# Fitting a nanobody to a ParE-like toxin

Our target is a ParE-like toxin domain from a bacterial type II toxin-antitoxin system. The site we are looking at spans two helices and a neighbouring strand.

Here is the target: MSYKDSYHPRVKSDLKKIDIGAAREIHDIHVEIILKNPYVPEELYGDLKGVRSYHFKKNKVDYRIAYSINDNEKVIYFLMIGKRENFYEILRRRLT

And here is our starting nanobody: EVQLVESGGGLVQAGGSLRLSCVASGIPVGWFEFAWYRQPPGNERDWVATITSTSTKYADSVKGRFTVSRDNAKNTLYLQMNSLEPEDTATYYCWDDFGEIWGQGTLVTVSS

Co-folded model of the target and the binder:
């Protein structure tokens, strides 16, 4: 049974800050990888426990996709998408 | 850079069916919210239906008659309209939340 995607309200803004080609790749490739194998990316620790982070590179830019899994509803809730720099600090603020 | 193009409008008898298409370019269709609106002649643009990855919602006037769906491979959103009534006569527009853009519209005329 495949998962459905859903998005934190700020993820639209996250994606608008990213080059449109990279955003399309995220949708067509990386979101699909996550939906098919959501437990493969490692779970974070500490105050981010329950959140997983998927990593990829495009044009020498390191990206992060943070999400949580609602296994009861079969929904992946995407929390933040962005470049590596300060990603987890910003994510913590978004979640508090 | 982002463009939405509606098609499939036309003249149809009351009780009939039509399927409208909205093809997106420049962005994936319906990434966040994707919606159909309609503008009856001489009236304001009214909401018809919205689709997200987890839900669909419909205006009360079209529930049970209209179905919204998407085909990610074709980057296309559909509106299946059944049991059409003369009151469904309007120009139909698609709206994409991510691109914050409208299509140009496709005219649907339902005759009695």
């Amino acid at each position: 049974m495949s998962y459905k995607d859903s998005y934190h309200p700020r993820v639209k803004s996250d994606l608008k800050k990213i080059d449109i080609g990279a955003a399309r790749e995220i949708h067509d490739i990386h979101v699909e990888i996550i939906l098919k194998n959501p437990y493969v990316p490692e779970e974070l620790y500490g105050d981010l426990k329950g959140v997983r982070s998927y990593h990829f590179k495009k044009n020498k830019v390191d990206y992060r996709i943070a999400y949580s899994i609602n296994d009861n509803e079969k929904v992946i809730y995407f929390l933040m998408i962005g470049k590596r720099e300060n990603f987890y600090e910003i994510l913590r603020r978004r979640l508090t | 850079e982002v463009q939405l193009v509606e098609s499939g409008g036309g003249l149809v008898q009351a009780g009939g069916s039509l399927r409208l298409s909205c093809v997106a370019s420049g962005i994936p269709v319906g990434w966040f919210e994707f919606a159909w609106y309609r503008q009856p002649p001489g009236n304001e643009r009214d909401w018809v239906a919205t689709i997200t990855s987890t839900s669909t919602k419909y205006a009360d006037s079209v529930k049970g008659r209209f179905t919204v769906s998407r085909d990610n491979a074709k980057n296309t959103l559909y509106l299946q309209m059944n049991s059409l009534e003369p009151e469904d006569t309007a120009t139909y527009y698609c709206w994409d939340d991510f691109g914050e853009i409208w299509g140009q519209g496709t005219l649907v005329t339902v005759s009695s």

Nothing here has been made or assayed, so every structure and binding effect is a prediction. Numbering runs sequentially along each chain, without an antibody scheme. We compare each candidate with the best design so far, the incumbent.

## CDR1 and CDR3 along the helices

We begin in the binder's CDR1 with Pro28 to Val, which is predicted to bind far more tightly. Proline rests against the target's His27; valine also reaches Ala23 and Arg24, although binder Ser53 stops packing against target Asp5. The branched, nonpolar side chain probably fits this helix face better. We keep it.

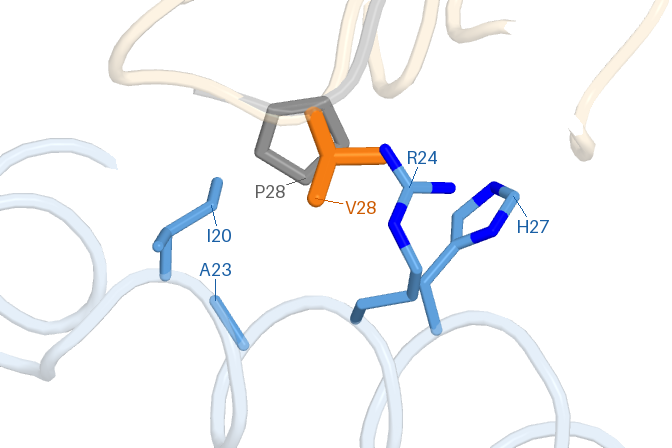
Pro28 to Val near target Ala23, Arg24 and His27, with the old binder laid onto the new pose, the old side chain gray, the new one orange and target residues blue. Only one of the repeated predictions is pictured each time, with dashes for its possible hydrogen bonds; the discussion ignores those that don't recur across predictions.

Further along CDR1, Phe32 to Leu comes out far behind in the prediction. Phenylalanine lies against the target's Tyr7, Lys12 and Leu15, while the leucine candidate finds no reliable binding position. Perhaps, with its present neighbours, leucine fills too little space.

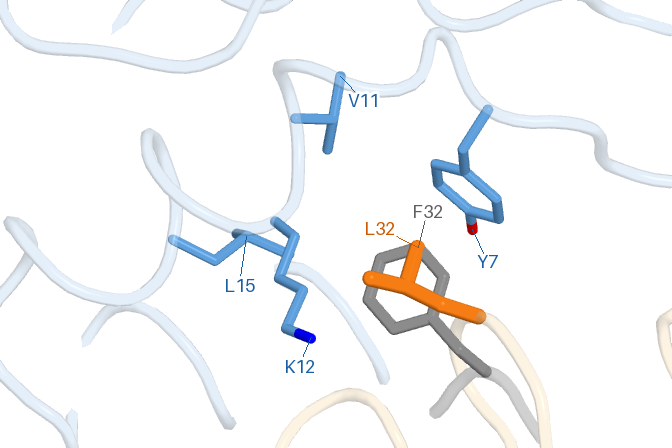
Phe32 to Leu beside target Tyr7, Lys12 and Leu15.

Now take Val29 to Leu in CDR1, with Phe98 to Leu and Glu100 to Asp in CDR3. This is a better predicted binder. Neither residue at 29 makes lasting contact. Leu98 still meets the target's Lys12 and Lys16 but gives up Leu15 and a backbone hydrogen bond to Lys16, and the shorter Asp100 loses its salt bridge to Lys16. Those losses don't explain the gain, and all three changes go forward together.

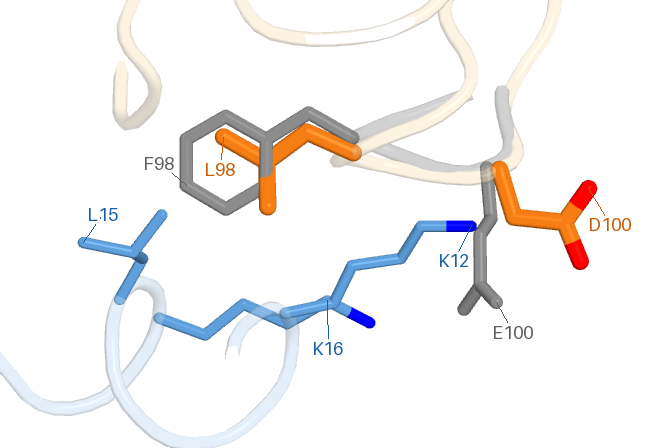
Phe98 to Leu and Glu100 to Asp by target Lys12, Leu15 and Lys16.

Pairing Trp31 to Phe in CDR1 with Gly99 to Ser in CDR3 underperforms badly in silico. Phenylalanine keeps the packing against target Tyr7, Leu15, Ile26 and His27, but misses Ala23 and cannot donate tryptophan's hydrogen bond to Tyr7. Position 99 only grazes target Lys16 either way. Either change could be responsible.

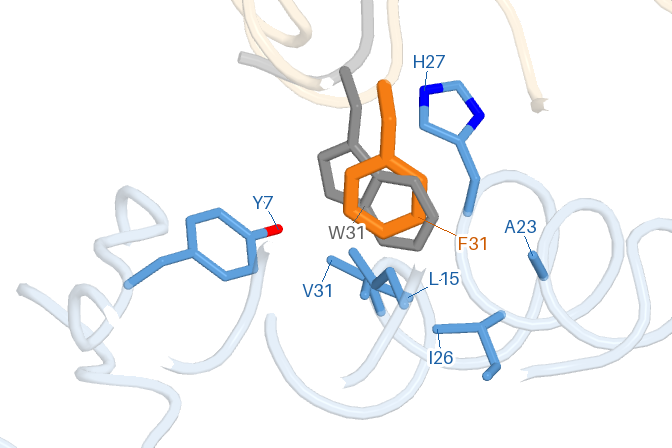
Trp31 to Phe among target Tyr7, Leu15, Ala23, Ile26 and His27.

Within CDR3, Asp97 to Thr plus Leu98 to Ile is predicted to bind far more weakly. In the incumbent, Asp97 forms a salt bridge with target Lys12, and Leu98 lies along Lys12 and Lys16. The candidate has no dependable pose; the lost charge and the branching next to the backbone are both suspects.

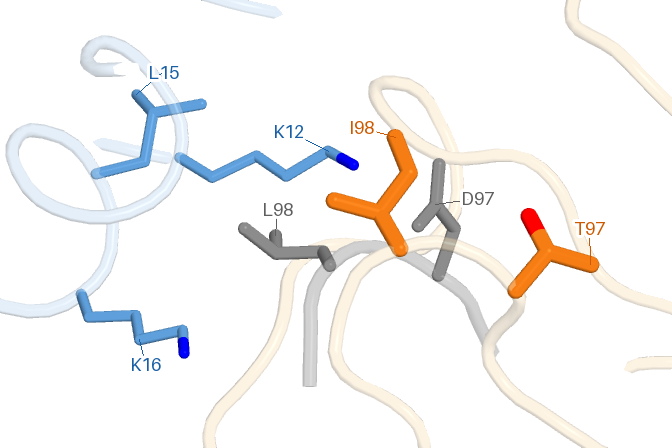
Asp97 to Thr and Leu98 to Ile, laid onto the earlier pose near target Lys12, Leu15 and Lys16.

Back in CDR1, Glu33 to Pro gives a much poorer predicted binder. Neither residue holds on to the target, so contacts offer no explanation. Proline restricts the backbone and may disturb the loop just before it.

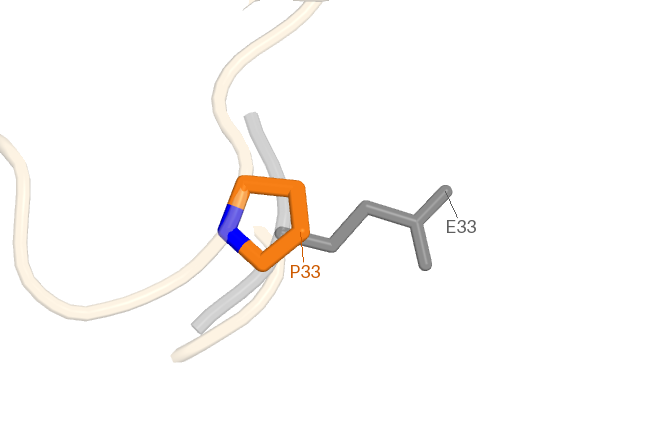
Glu33 to Pro, with no target residue near enough to draw.

What about Val28 to Pro? The reversal comes out far behind in the prediction. Proline now touches the target's Ala23 and Arg24 but loses His27. In both comparisons, then, only valine spans all three.

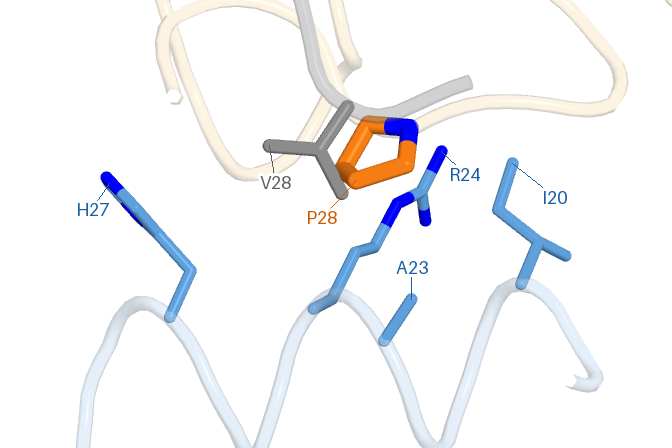
Val28 to Pro facing target Ala23, Arg24 and His27.

## Across the three binding loops

Combine Trp31 to Phe and Glu33 to Pro with Lys57 to Ser in CDR2, and the candidate underperforms in silico. Position 31 again loses target Ala23 and the Tyr7 hydrogen bond, while 33 and 57 have no stable contact. Meanwhile binder Val28 picks up target Ile20, and binder Phe32 picks up Val11. The setback is milder than with Pro33 alone, possibly because of this repacking.

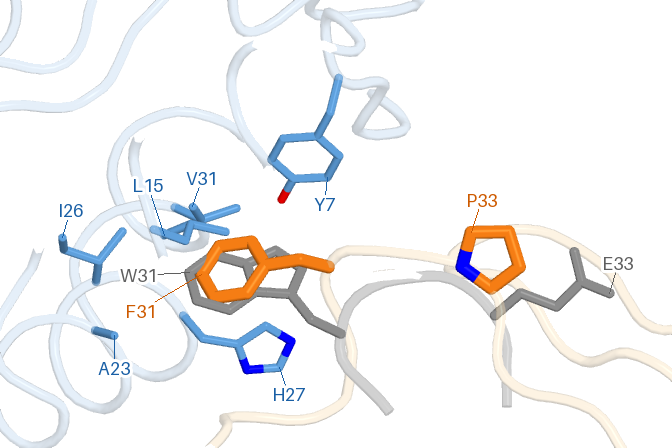
Trp31 to Phe and Glu33 to Pro, with target Tyr7, Leu15, Ile26 and His27.

On its own, Lys57 to Ser is about level in the prediction. Neither side chain engages the target, which fits an indifferent position. The incumbent stays.

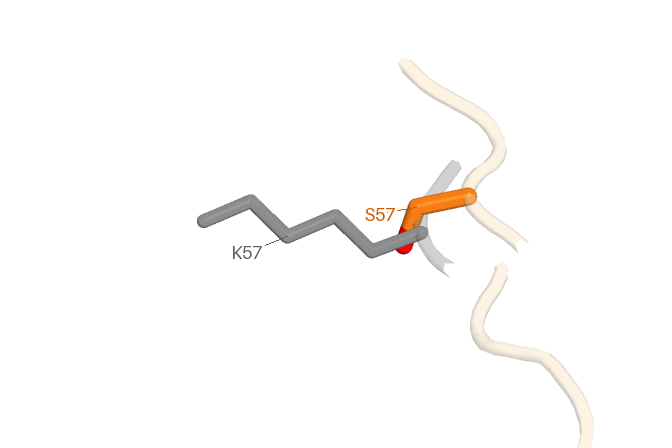
Lys57 to Ser, with no target residue within drawing range.

In CDR3, Asp97 to Asn with Leu98 to Phe is predicted to bind more weakly. The salt bridge to target Lys12 becomes a neutral hydrogen bond, while phenylalanine adds Leu15 to the packing on Lys12 and Lys16. Losing the charge is a plausible cost, but we cannot separate the two changes.

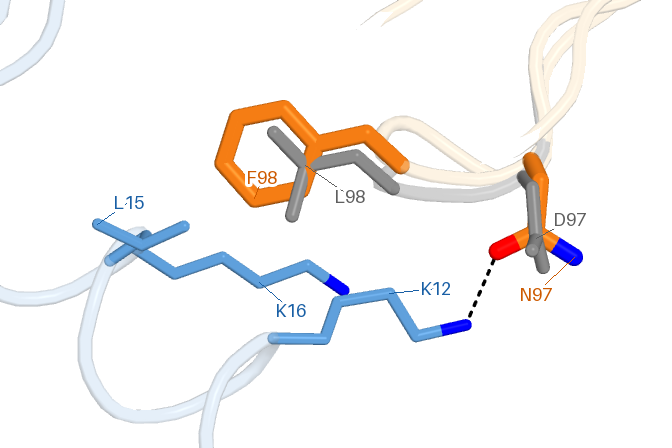
Asp97 to Asn and Leu98 to Phe beside target Lys12, Leu15 and Lys16.

## The patch around the target's Tyr7 and Leu15

Changing the binder's Phe32 to Asn yields a far poorer predicted binder, with no trustworthy pose. A small polar amide is probably a poor replacement for a ring that covers target Tyr7, Leu15 and the hydrocarbon stem of Lys12.

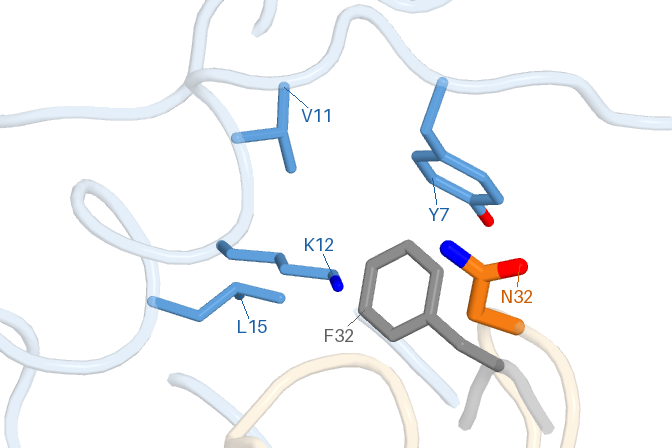
Phe32 to Asn near target Tyr7, Lys12 and Leu15.

Nearby in CDR1, Val28 to Ser underperforms heavily in silico. Valine sits across target Ala23, Arg24 and His27, whereas the serine candidate cannot be placed with confidence. Serine likely offers too little nonpolar surface.

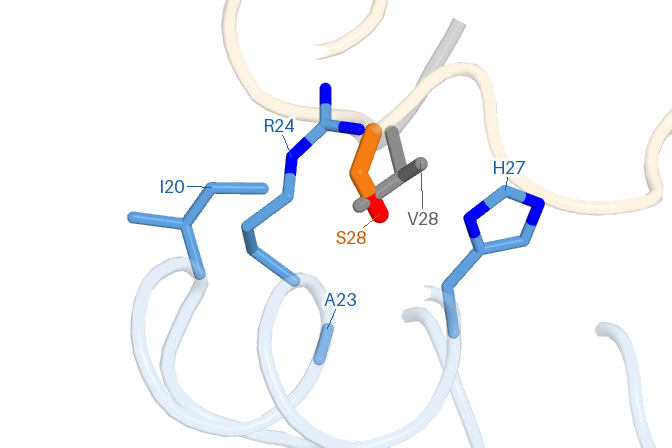
Val28 to Ser, laid onto the earlier pose by target Ala23, Arg24 and His27.

With Phe32 to Trp, the candidate comes out behind in the prediction. Both rings contact the target's Tyr7, Lys12 and Leu15, so the extra bulk gains no new partner and may crowd the neighbouring binder Trp31.

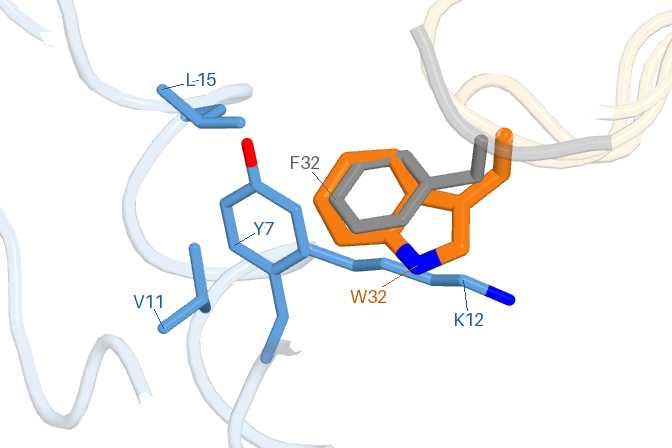
Phe32 to Trp against target Tyr7, Lys12 and Leu15.

Over in CDR3, Leu98 to Tyr is a poorer predicted binder. Tyrosine packs against target Leu15 and hydrogen bonds to its backbone, but leaves Lys12 and Lys16, while binder Asp97 gains packing on Lys12. The new hydrogen bond apparently does not repay the exchange.

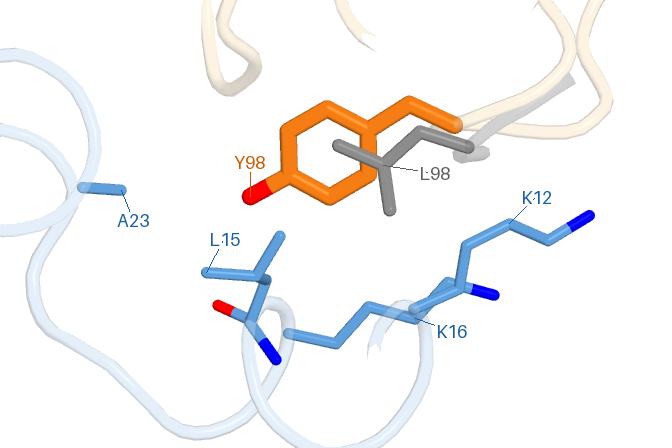
Leu98 to Tyr near target Lys12, Leu15 and Lys16.

Next we pair Trp31 to Phe with Phe32 to Leu, and the candidate outperforms the incumbent in silico. Phe31 again gives up target Ala23 and the Tyr7 hydrogen bond, while Leu32 keeps Tyr7, Lys12 and Leu15. Elsewhere, binder Thr54 gains a hydrogen bond to target Asp5, and target Lys12 gains a backbone hydrogen bond from binder Asp97 and a salt bridge from Asp100.

Remember that Leu32 fared very poorly in the prediction beside Trp31. Shrinking both neighbours may let the binder settle differently and bring those polar groups into reach. This becomes the incumbent.

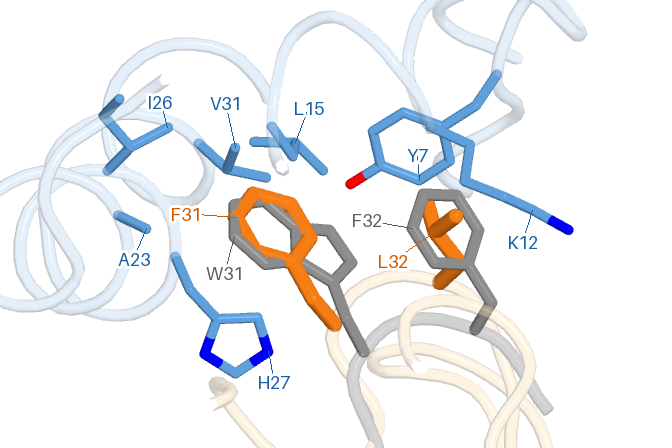
Trp31 to Phe and Phe32 to Leu among target Tyr7, Lys12, Leu15, Ile26 and His27.

In CDR3, Gly99 to Ser alone is predicted to bind much more weakly. Neither residue has a persistent target contact, yet the adjacent Asp100 loses salt bridges to target Lys12 and Lys16. Glycine may permit a backbone shape that serine resists, which could also account for the earlier setback involving Ser99.

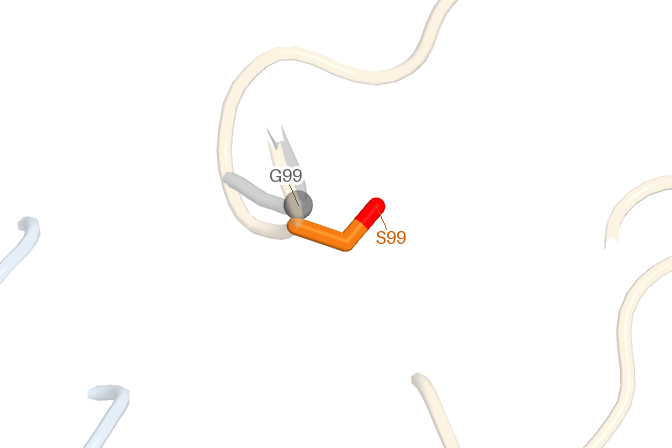
Gly99 to Ser, with no target residue close enough to show.

Leu32 to Phe, together with Lys57 to Ser, comes out behind in the prediction. Position 32 keeps target Tyr7, Lys12 and Leu15, and 57 remains unengaged. Binder Asn72 gains packing on target Arg24, but Thr54 loses target Lys4 and Asp5, and Asp100 loses its bridge to Lys12. Since Ser57 was neutral earlier, the likelier cause is the larger ring beside Phe31.

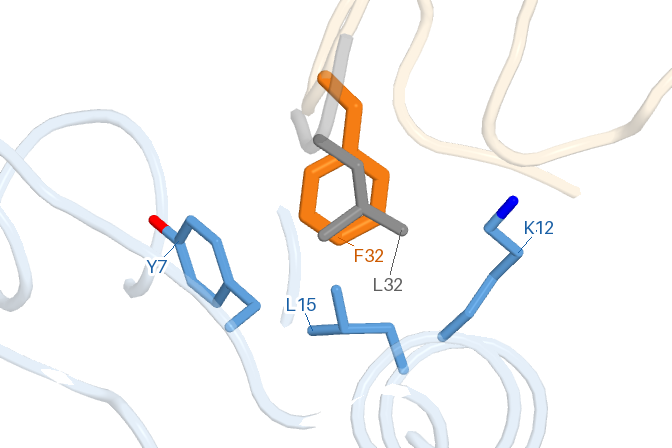
Leu32 to Phe beside target Tyr7, Lys12 and Leu15.

## The flanks of the site

Ile27 to Trp, early in CDR1, makes a much poorer predicted binder. Isoleucine only brushes the target's Ile20, and with tryptophan no convincing pose emerges. The large ring may clash or reshape the loop.

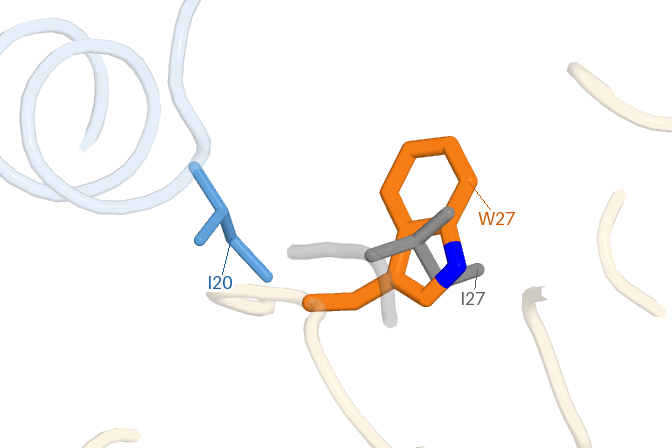
Ile27 to Trp, laid onto the earlier pose near target Ile20.

In CDR2, Ser53 to Arg is predicted to bind more tightly. Serine hydrogen bonds to target Asp5. Arginine forms salt bridges with Asp5 and Glu32, packs against Asp5, His27 and Val31, and hydrogen bonds to the His27 backbone. Its length and positive charge seem well suited to spanning the acids on the strand and the helix.

Framework Asn72 also gains packing on target Arg24. In exchange, binder Leu32 loses target Leu15, Thr54 its hydrogen bond to Asp5, and Asp100 its bridge to Lys12. We keep the arginine.

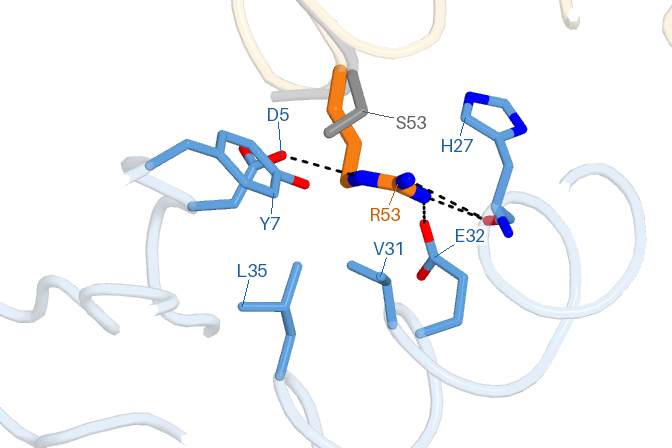
Ser53 to Arg among target Asp5, His27, Val31 and Glu32.

## The interface as a whole

That candidate is our best overall, a far better predicted binder than the start, with a confidently modelled interface. It carries Val28, Leu29, Phe31, Leu32, Arg53, Leu98 and Asp100.

Its sequence is: EVQLVESGGGLVQAGGSLRLSCVASGIVLGFLEFAWYRQPPGNERDWVATITRTSTKYADSVKGRFTVSRDNAKNTLYLQMNSLEPEDTATYYCWDDLGDIWGQGTLVTVSS

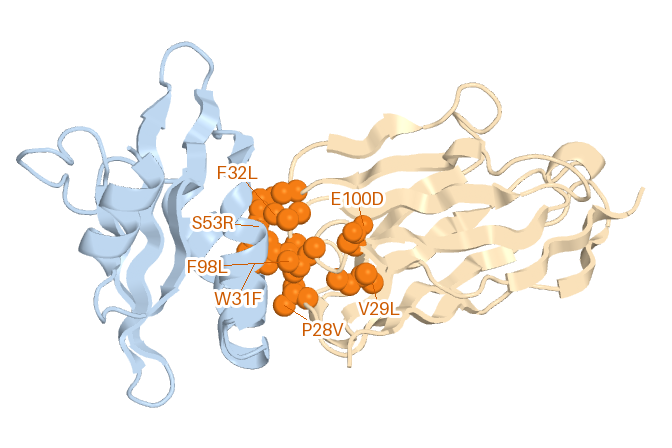
The whole final complex, with the target pale blue, the binder pale orange and side chains that differ from the start as orange spheres.

So what does this target want? The predictions favor a nonpolar centre, with binder Val28 against target Ala23, Arg24 and His27, Phe31 against Tyr7, Leu15, Ile26 and His27, and Leu32 against Tyr7 and Lys12. Positions 31 and 32 are best chosen together, since leucine is favored beside phenylalanine but not beside tryptophan.

Around that centre, they favor complementary charges: a long, positive side chain at binder 53 for target Asp5 and Glu32, and probably an acid at 97 for Lys12. Leucine at 98 ends up against target Lys12 and Leu15. Framework Asn72 and Asn75 hydrogen bond to target Arg24, and Asn72 to Asp28 too, though neither was varied.

The predictions argue against proline or serine at binder 28, asparagine or tryptophan at 32, tyrosine at 98 and tryptophan at 27. They also favor keeping Gly99 and avoiding proline at 33, because a residue can matter without holding the target itself.